# Shaping an antibody interface on a Flavobacterium NTF2 family protein

The starting design was an antibody Fv modelled against a nuclear transport factor 2 (NTF2) family protein from Flavobacterium.

Target: MKSSDTKESSIRAVLTNYFNGIYNGDVPLLQSVFYSQAIIGFDLSGETHFKTLNQYLEGVKNRKSPKELGEEFKMKIISLEIINNTAMAKVQVPIFEYDYYDFLSLIVVDGKWVISNKLASKVN

Starting design: VH: QVQLVQSGAEVKKPGASVKVSCKASGYTFDLYYIHWVRQAPGQGLEWMGYISFRSGKTEYNQKFKDRVTMTRDTSTSTVYMELSSLRSEDTAVYYCAREDVLNIKGMYWGQGTLVTVSS VL: DVVMTQSPLSLPVTLGQPASISCRSSQSLLYTNGNNVLHWFQQRPGQSPRRLIYKASNRDSGVPDRFSGSGSGTDFTLKISRVEAEDVGVYYCSQDYYGRWTFGGGTKVEIK

Here is the predicted structure of the unmutated complex.
């Protein structure tokens, strides 16, 4: 397996855990895919909101999950670009009757790929 | 602050329809479900279904699916539940309940609407 | 098609004493994320229902700490550590599988 294939496999595993964490409302799983000081931004119909990772995870804990609502799992990776030990992913996260697109920045920390930044936008 | 106010009591004959309203006030966002739960005299709680206020998506209890219709009017923040082909066993108090998706502690109940079906 | 079975149907209690109500579901309510989608409601005489406990063990806003929920999977318990006069009413367990609610038959709590 080539080094770039190993990086891509590792990043796709992180993104799969990210999707499953959101879908199931699995806070420990979501926490595991993020850098502890990750910056999380939301564009909610033209209003910008920033949260720390802890604030984001508290919101996940205090809401119903897409699975609990019986939503179909429709999350997918749109694109992934890797440069050395950094990466950018565009993903689609259709949840809560909204169609979200996320830009995710990833980096290696202590030998492990983690999400360092999330920018999510609600698309009409 | 969030309040659900339902329409007043109704007396209906068998075979008629009833339409109960549930108006929300004090609302701060649009992603919530309105559930309808009924309670026949001296009986327990029976879930009838829900409507998503934002999208209008509905989910009905199979028992009522052929007789129940839920709609919403976003301009007045009002949800309606219509039950057709009424029978005497439909005599009950009908409650609306609001479930906020993004805040699990956001559950509020209307005061209930008595529907009496008698000949 | 989840069936929720409560016991007892009637629970006379002495003021200040503990009360315990059981709920059994026909299917496991434990999701893979570790949550039990089992909830408890209280209905005081002449009033609308009120949720007391969500996800088996979490008290809802404004619920006194004398109310506690426990259990996992198929067997759940609501406890009132010291019953007060205002606790008279009917208690229901429920589940909300895929947004669909199912209620138990209810347990009437009254002061003897």
């Amino acid at each position: 397996m080539k080094s770039s294939d190993t990086k891509e496999s590792s990043i796709r595993a992180v993104l799969t855990n990210y999707f499953n964490g959101i879908y199931n409302g699995d806070v420990p799983l979501l926490q595991s895919v993020f850098y502890s000081q990750a910056i999380i931004g939301f564009d909610l119909s033209g209003e910008t909101h920033f949260k720390t990772l802890n604030q984001y995870l508290e919101g996940v804990k205090n809401r119903k999950s897409p699975k609990e609502l019986g939503e179909e799992f429709k999350m997918k990776i749109i694109s992934l670009e890797i440069i050395n030990n950094t990466a950018m992913a565009k993903v689609q996260v259709p949840i809560f009757e909204y169609d979200y697109y996320d830009f995710l920045s990833l980096i290696v920390v202590d030998g492990k790929w983690v999400i360092s930044n999330k920018l999510a936008s609600k698309v009409n | 602050q969030v309040q659900l106010v339902q329409s007043g009591a109704e007396v209906k004959k068998p075979g008629a329809s009833v339409k109960v309203s549930c108006k929300a006030s004090g609302y701060t966002f649009d992603l919530y479900y309105i559930h309808w739960v009924r309670q026949a005299p001296g009986q327990g709680l029976e879930w009838m279904g829900y409507i998503s206020f934002r999208s209008g998506k509905t989910e009905y209890n199979q028992k009522f699916k052929d007789r129940v219709t839920m709609t919403r009017d976003t301009s007045t923040s009002t949800v309606y539940m219509e039950l057709s082909s009424l029978r005497s066993e439909d005599t009950a108090v009908y409650y609306c309940a609001r479930e906020d998706v993004l805040n699990i502690k956001g559950m509020y109940w209307g005061q209930g609407t008595l529907v009496t079906v008698s000949s | 098609d989840v069936v929720m079975t409560q016991s007892p149907l009637s629970l006379p209690v002495t003021l200040g004493q503990p009360a315990s109500i059981s709920c059994r579901s026909s299917q496991s309510l434990l999701y893979t994320n570790g949550n039990n989608v089992l909830h408890w409601f209280q209905q005081r005489p002449g009033q609308s229902p009120r949720r007391l406990i969500y996800k088996a063990s979490n008290r809802d806003s404004g619920v006194p700490d004398r109310f506690s929920g426990s259990g996992s999977g198929t067997d759940f318990t609501l406890k009132i550590s010291r019953v007060e006069a205002e606790d008279v009413g009917v208690y229901y367990c429920s589940q909300d599988y895929y947004g669909r609610w199912t209620f138990g038959g209810g347990t009437k709590v009254e002061i003897k």

Binder residues carry H: (heavy chain) or L: (light chain), and target residues have no prefix. Numbering is sequential along each chain, not by an antibody scheme.

CDR-H1 and CDR-H2 met the target at Phe96, Glu97 and Tyr98. CDR-H3 made backbone hydrogen bonds to Asn62 and Lys64, whose positive side chain paired with H:Glu99 and L:Asp96. The light chain covered the helix end around Lys67 and Glu68 and reached Asn24 and Asp26. All structures and outcomes here were computed, and none was checked by experiment.

## The heavy-chain loops

The first design combined H:Leu31→Pro + H:Arg54→Leu. The original leucine lay against Phe96, while the arginine formed a salt bridge with Glu97 and hydrogen bonds to Tyr98 and the nearby backbone. So altered, the binder was predicted to bind more readily and became the current lead.

H:Pro31 rested on Tyr98, and H:Leu54 on Glu97 and Tyr98. The backbone of H:Phe29 replaced H:Asp30 as a hydrogen-bond partner for Tyr98. Proline's rigid ring may have favored this arrangement, though neither substitution was tested alone.

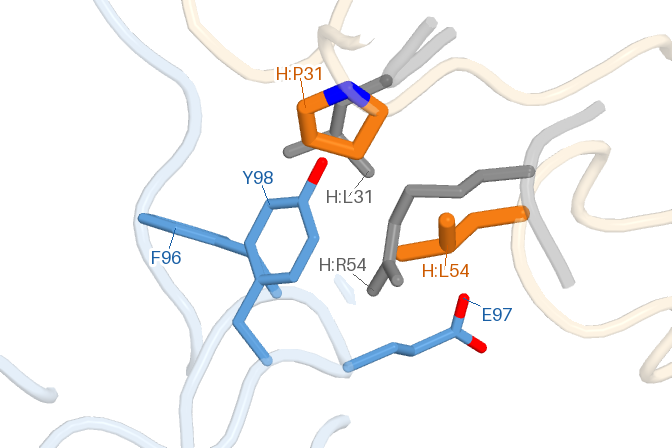
H:Leu31→Pro + H:Arg54→Leu beside Phe96, Glu97 and Tyr98, with old side chains gray, new ones orange and target residues blue. Each close-up shows one of several predicted models, with close polar atoms joined by dashes; the description keeps to bonds found in a majority of the models.

H:Pro31→Val + H:Ser55→Asn replaced the proline on Tyr98 and a serine hydrogen-bonded to Glu97. With these applied, binding was expected to weaken, and the lead stood. Valine touched Phe96 and Tyr98, and asparagine leaned on Glu97, but the hydrogen bonds from H:Ser55 and H:Phe29 disappeared. Either loss could have mattered.

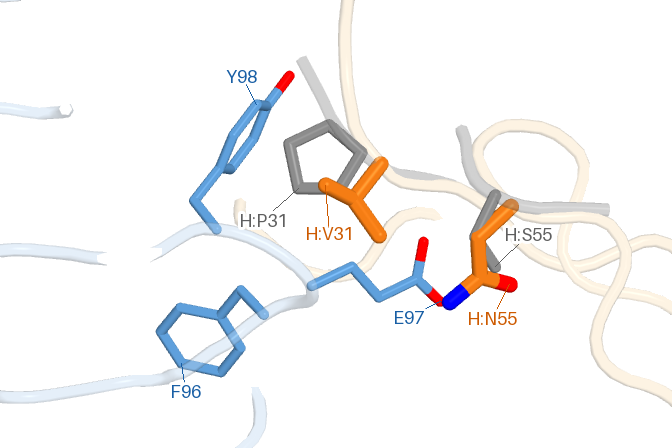
H:Pro31→Val + H:Ser55→Asn beside Phe96, Glu97 and Tyr98.

H:Ile104→Val shortened a residue that touched Asn62 and Lys64 and bonded to the Asn62 backbone. Carrying it, the binder was predicted to bind like the current lead, which was retained. Valine preserved those contacts and also met Arg63, so isoleucine's extra carbon seemed dispensable.

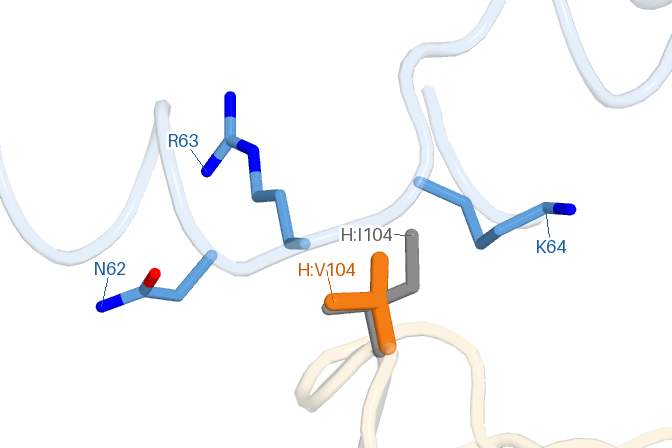
H:Ile104→Val with Asn62, Arg63 and Lys64.

## The CDR1 loops and their neighbors

Next came L:Tyr31→Met, where the ring lay against Lys67 and Glu68. This improved predicted binding and was carried forward. Methionine kept the same partners, while L:Tyr98 gained a backbone hydrogen bond with Glu68. The slimmer, flexible side chain may have let CDR-L3 settle against the helix.

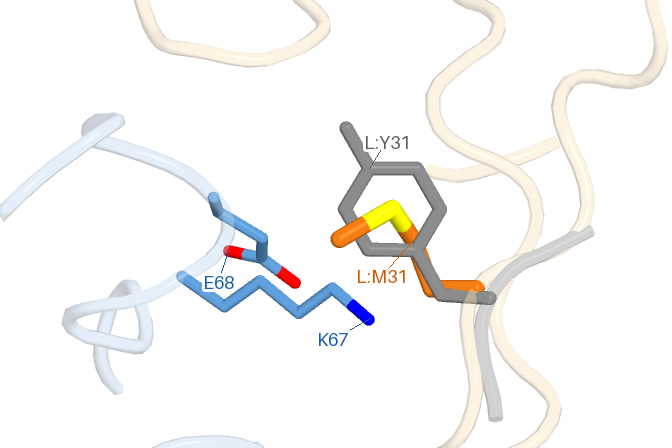
L:Tyr31→Met against Lys67 and Glu68.

H:Pro31→Ala exchanged the ring resting on Tyr98 for a methyl group. Given this substitution, the binder was expected to bind worse, so proline stayed. Alanine only grazed Phe96 and Tyr98, and the H:Phe29 hydrogen bond vanished, as it had with valine. Proline therefore appeared to shape the loop as well as supply contact.

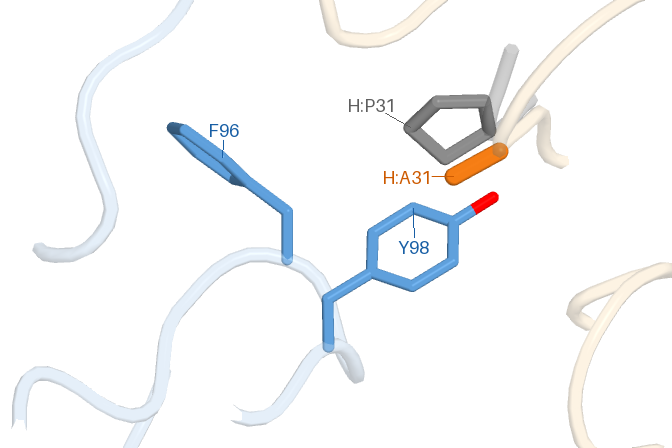
H:Pro31→Ala near Phe96 and Tyr98.

Another design combined H:Tyr33→Ser + H:Leu102→Tyr + H:Ile104→Gly + L:Asn35→Met. The tyrosine had touched Leu69, the leucine Phe96, and the isoleucine Asn62 and Lys64, while the asparagine brushed Glu68. The binder was now predicted to bind far less readily, and the design was dropped.

It could not be placed reliably on the target, so no contacts explained the result. Shrinking large side chains and loosening CDR-H3 with glycine were plausible causes.

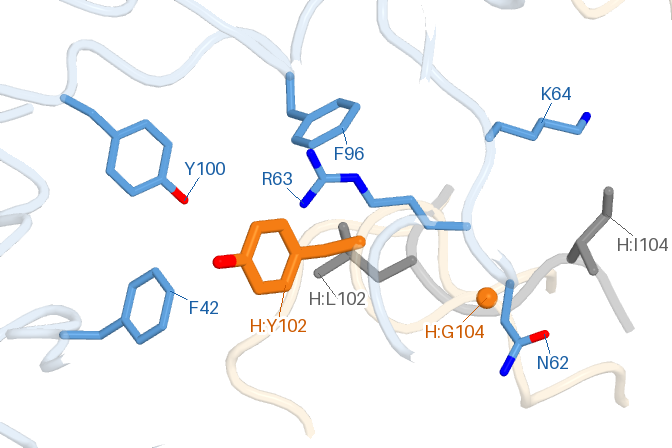
H:Leu102→Tyr + H:Ile104→Gly with Phe42, Asn62, Arg63, Lys64, Phe96 and Tyr100.

## CDR-L3 and the helix end

L:Tyr98→Asn removed a ring lying on Lys67 and Gly70, at a position backbone-bonded to Glu68. When it was applied, modelled binding persisted about unchanged, and the lead was kept. Asparagine lost Lys67 but retained Gly70 and the backbone bond, suggesting that the ring contributed little.

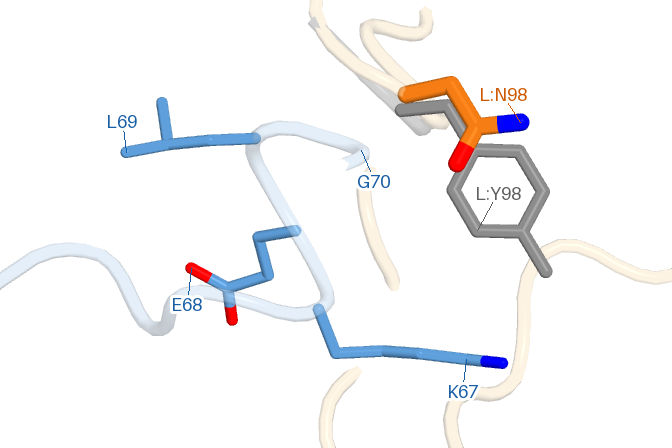
L:Tyr98→Asn beside Lys67, Glu68, Leu69 and Gly70.

That substitution returned in H:Glu99→Asp + H:Leu102→Tyr + L:Tyr98→Asn + L:Gly99→Ala. The glutamate had paired with Lys64, the leucine had touched Phe96, and the glycine had bonded to the Glu68 backbone. Carrying all four, the binder was predicted to bind better than the current lead and replaced it.

H:Asp99 kept the salt bridge, while H:Tyr102 lay against Arg63 and Phe96 and hydrogen-bonded to Tyr100. L:Asn98 and L:Ala99 held the Glu68 backbone, and the alanine also reached Leu69. The added contacts may have outweighed the packing lost between H:Ile104 and Lys64 and between L:Val37 and Glu68, but no single substitution could be credited.

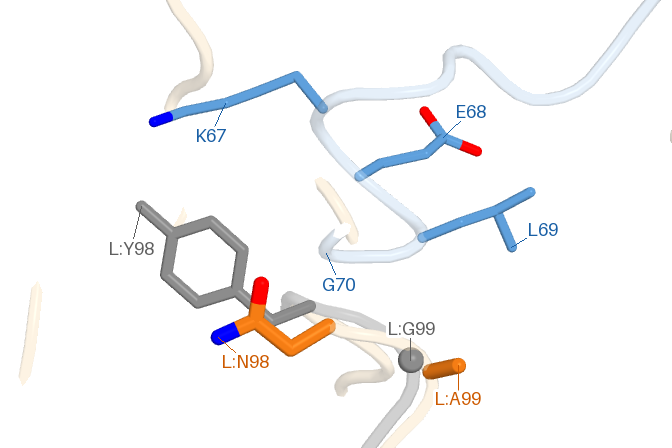
L:Tyr98→Asn + L:Gly99→Ala along Lys67 to Gly70.

H:Ser55→Tyr + L:Asn98→Val changed the serine bonded to Glu97 and the asparagine contacting Glu68 and Gly70. The pair worsened computed binding and was set aside. Valine reproduced asparagine's contacts. Tyrosine engaged Glu97 through packing and hydrogen bonds involving backbone atoms, but H:Leu54 lost touch with that residue, perhaps because the ring crowded CDR-H2.

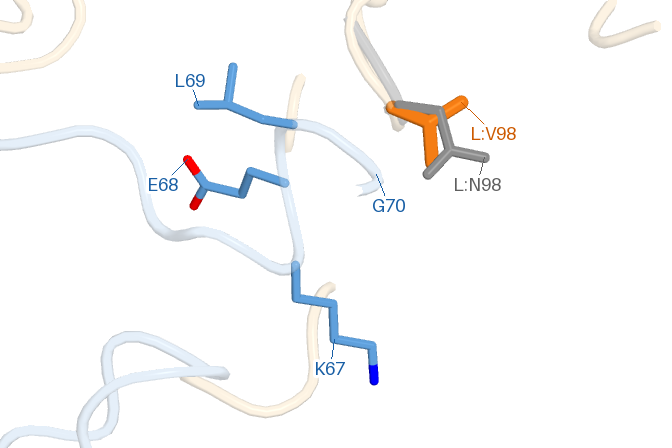
L:Asn98→Val along Lys67 to Gly70.

## Around Lys64 and Phe96

In H:Phe29→Pro + H:Asp100→Ser + H:Tyr102→Leu + L:Val37→Leu, the outgoing phenylalanine had bonded to Tyr98, and the tyrosine had contacted Arg63, Phe96 and Tyr100. The aspartate and valine had only skimmed Lys64 and Glu68, respectively. Given these changes, the binder was expected to bind much the same, and none was adopted.

Proline kept the backbone bond, and serine remained peripheral. H:Leu102 touched only Phe96, while L:Leu37 reached Glu68. The gains and losses may have been small or may have cancelled.

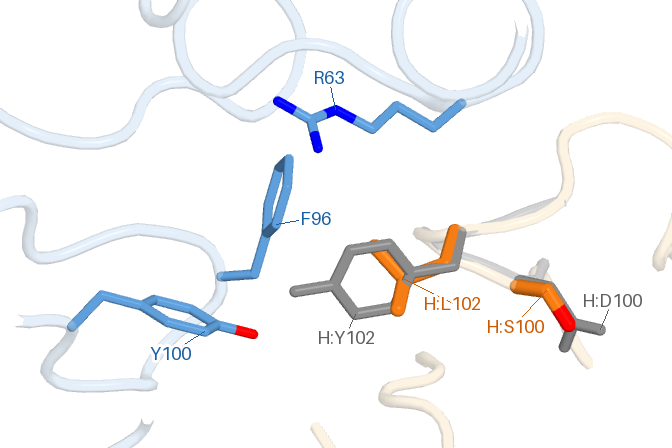
H:Tyr102→Leu + H:Asp100→Ser with Arg63, Phe96 and Tyr100.

H:Ser55→Asn + H:Asp99→Glu + H:Tyr102→Arg + H:Asn103→Ile altered partners of Glu97, Lys64 and the Phe96 patch, plus a residue grazing Asn62. The resulting binder was predicted to bind far less readily and was discarded.

H:Asn55 touched Glu97 without a hydrogen bond, H:Arg102 kept only the bond to Tyr100, and H:Ile103 found no stable partner. H:Glu99 retained the salt bridge. Contacts gained elsewhere with Arg63, Lys64 and Glu68 apparently did not offset the losses.

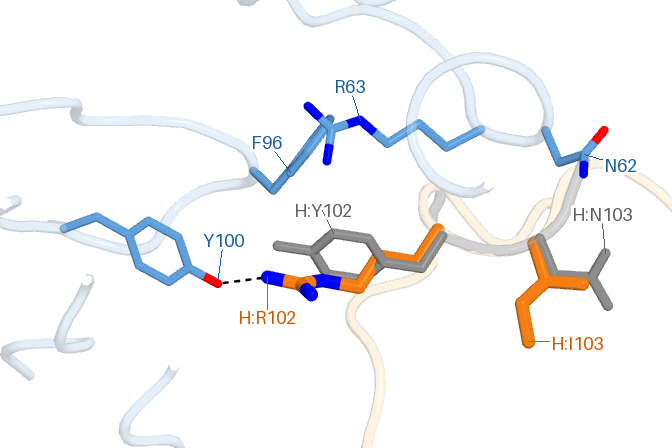
H:Tyr102→Arg + H:Asn103→Ile with Asn62, Arg63, Phe96 and Tyr100.

H:Leu54→Val + H:Asp99→Glu + H:Tyr102→Val + L:Asp96→Asn changed the leucine on Glu97 and Tyr98, the tyrosine on Phe96, and the acids paired with Lys64. With these applied, binding was expected to weaken greatly, so the lead stayed.

H:Val54 kept only Tyr98, and H:Val102 only Phe96. H:Glu99 still paired with Lys64, but neutral L:Asn96 scarcely reached it. Reduced packing and poorer charge pairing were both possible causes.

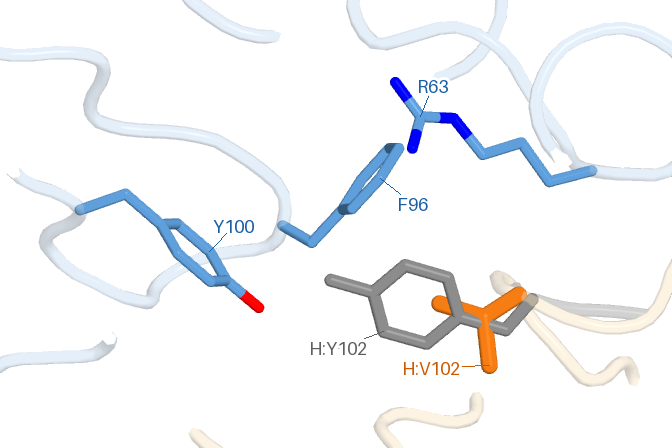
H:Tyr102→Val near Arg63, Phe96 and Tyr100.

H:Leu54→Arg + H:Val101→Ile replaced the same leucine and enlarged a valine lying against Leu69 and Phe96. Carrying both, the binder was predicted to bind like the current lead, which remained in place. Arginine touched Tyr98 and bonded to the Glu97 backbone without recovering its salt bridge. Isoleucine kept valine's contacts, including the Lys64 backbone bond, so both sites seemed to allow some variation.

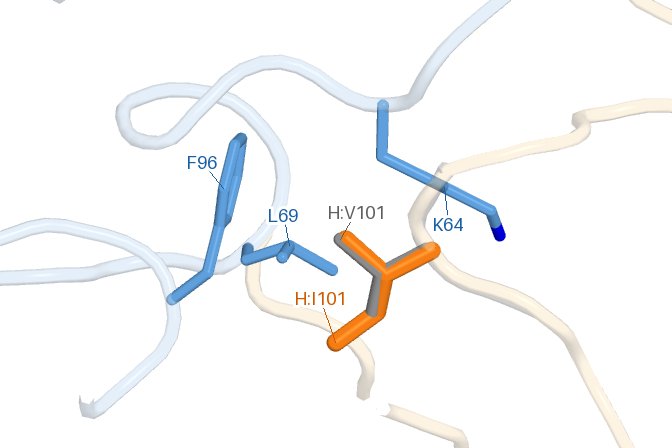
H:Val101→Ile with Lys64, Leu69 and Phe96.

## The two CDR3 loops

L:Ala99→Thr changed a residue that touched Leu69 and bonded to the Glu68 backbone. It left predicted binding about the same and was not kept. Threonine bonded to the Leu69 backbone instead, and L:Asp96 sat near the similarly charged Glu68. The new bond may have balanced these costs.

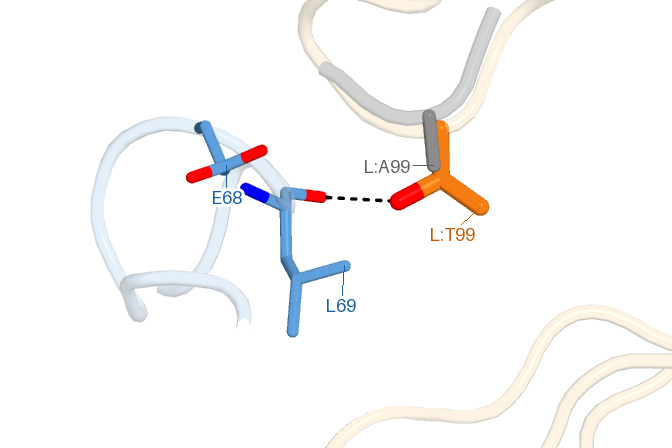
L:Ala99→Thr beside Glu68 and Leu69.

L:Tyr97→Phe removed the hydroxyl from a residue that hardly reached Lys67 and Glu68. Given this, the binder was expected to bind no differently, and tyrosine stayed. Phenylalanine settled against Glu68, but L:Asp96 again approached that negative charge, possibly cancelling any benefit.

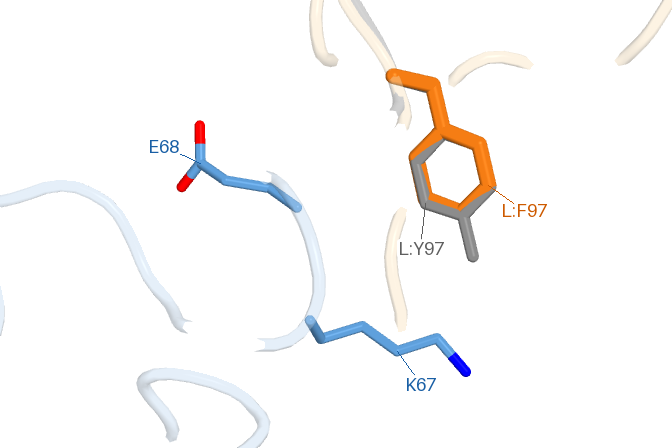
L:Tyr97→Phe beside Lys67 and Glu68.

H:Tyr102→Arg + L:Tyr97→Phe repeated that change and replaced the ring contacting Arg63, Phe96 and Tyr100. The binder was predicted to bind about as before, leaving the lead unchanged. Phenylalanine only brushed Glu68. Arginine kept the Phe96 contact and the Tyr100 bond, which may have made its closeness to positive Arg63 tolerable.

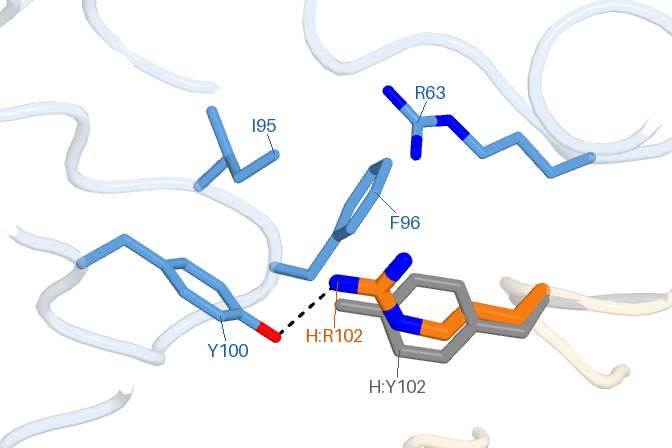
H:Tyr102→Arg with Arg63, Ile95, Phe96 and Tyr100.

H:Asp99→Trp + H:Asn103→His replaced an acid paired with Lys64 and a residue grazing Asn62. When these were applied, modelled binding weakened sharply, and the design was rejected. Tryptophan lay against Lys64, histidine stayed marginal, and L:Val37 regained Glu68. Trading a salt bridge for neutral bulk was the likeliest cause, although it was not isolated.

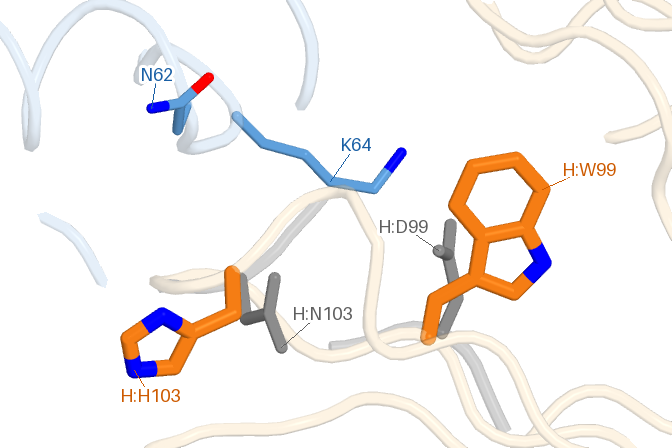
H:Asp99→Trp + H:Asn103→His near Asn62 and Lys64.

## The whole interface

The best design carried H:Leu31→Pro + H:Arg54→Leu + H:Glu99→Asp + H:Leu102→Tyr + L:Tyr31→Met + L:Tyr98→Asn + L:Gly99→Ala. It was predicted to bind far better than the start, with a confidently modelled interface.

Final design: VH: QVQLVQSGAEVKKPGASVKVSCKASGYTFDPYYIHWVRQAPGQGLEWMGYISFLSGKTEYNQKFKDRVTMTRDTSTSTVYMELSSLRSEDTAVYYCARDDVYNIKGMYWGQGTLVTVSS VL: DVVMTQSPLSLPVTLGQPASISCRSSQSLLMTNGNNVLHWFQQRPGQSPRRLIYKASNRDSGVPDRFSGSGSGTDFTLKISRVEAEDVGVYYCSQDYNARWTFGGGTKVEIK

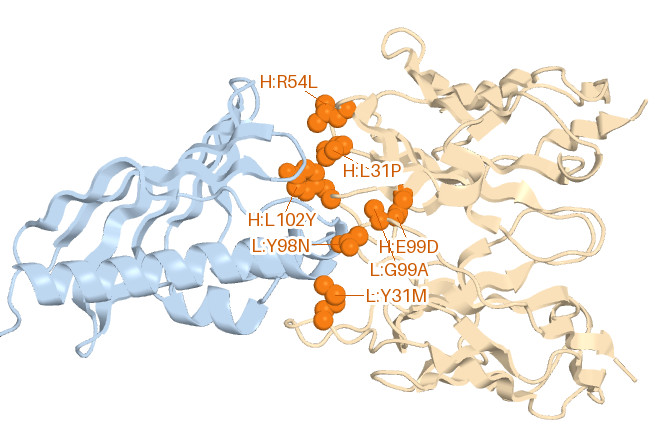
The final complex, with the target pale blue, the binder pale orange and side chains that differ from the start as orange spheres.

The predictions favored acids at H:Asp99 and L:Asp96 around Lys64, with nonpolar surfaces from H:Tyr33 on Leu69 and H:Val101 on Leu69 and Phe96. H:Tyr102 offered packing plus a hydrogen bond to Tyr100, though leucine and arginine were tolerated in some combinations. Near Glu97 and Tyr98, the preference was for rigid H:Pro31 and small, hydrogen-bonding H:Ser55. Against Lys67 and Glu68, flexible L:Met31 was favored over tyrosine.

Backbone bonds from H:Val101, H:Ile104 and L:Asn98 survived several side-chain changes, making these sites more forgiving. The predictions argued against swapping H:Pro31 for alanine, and against designs that enlarged H:Ser55, disturbed the final acids around Lys64 or stripped several packing side chains at once, though these last three lessons rested on combined substitutions.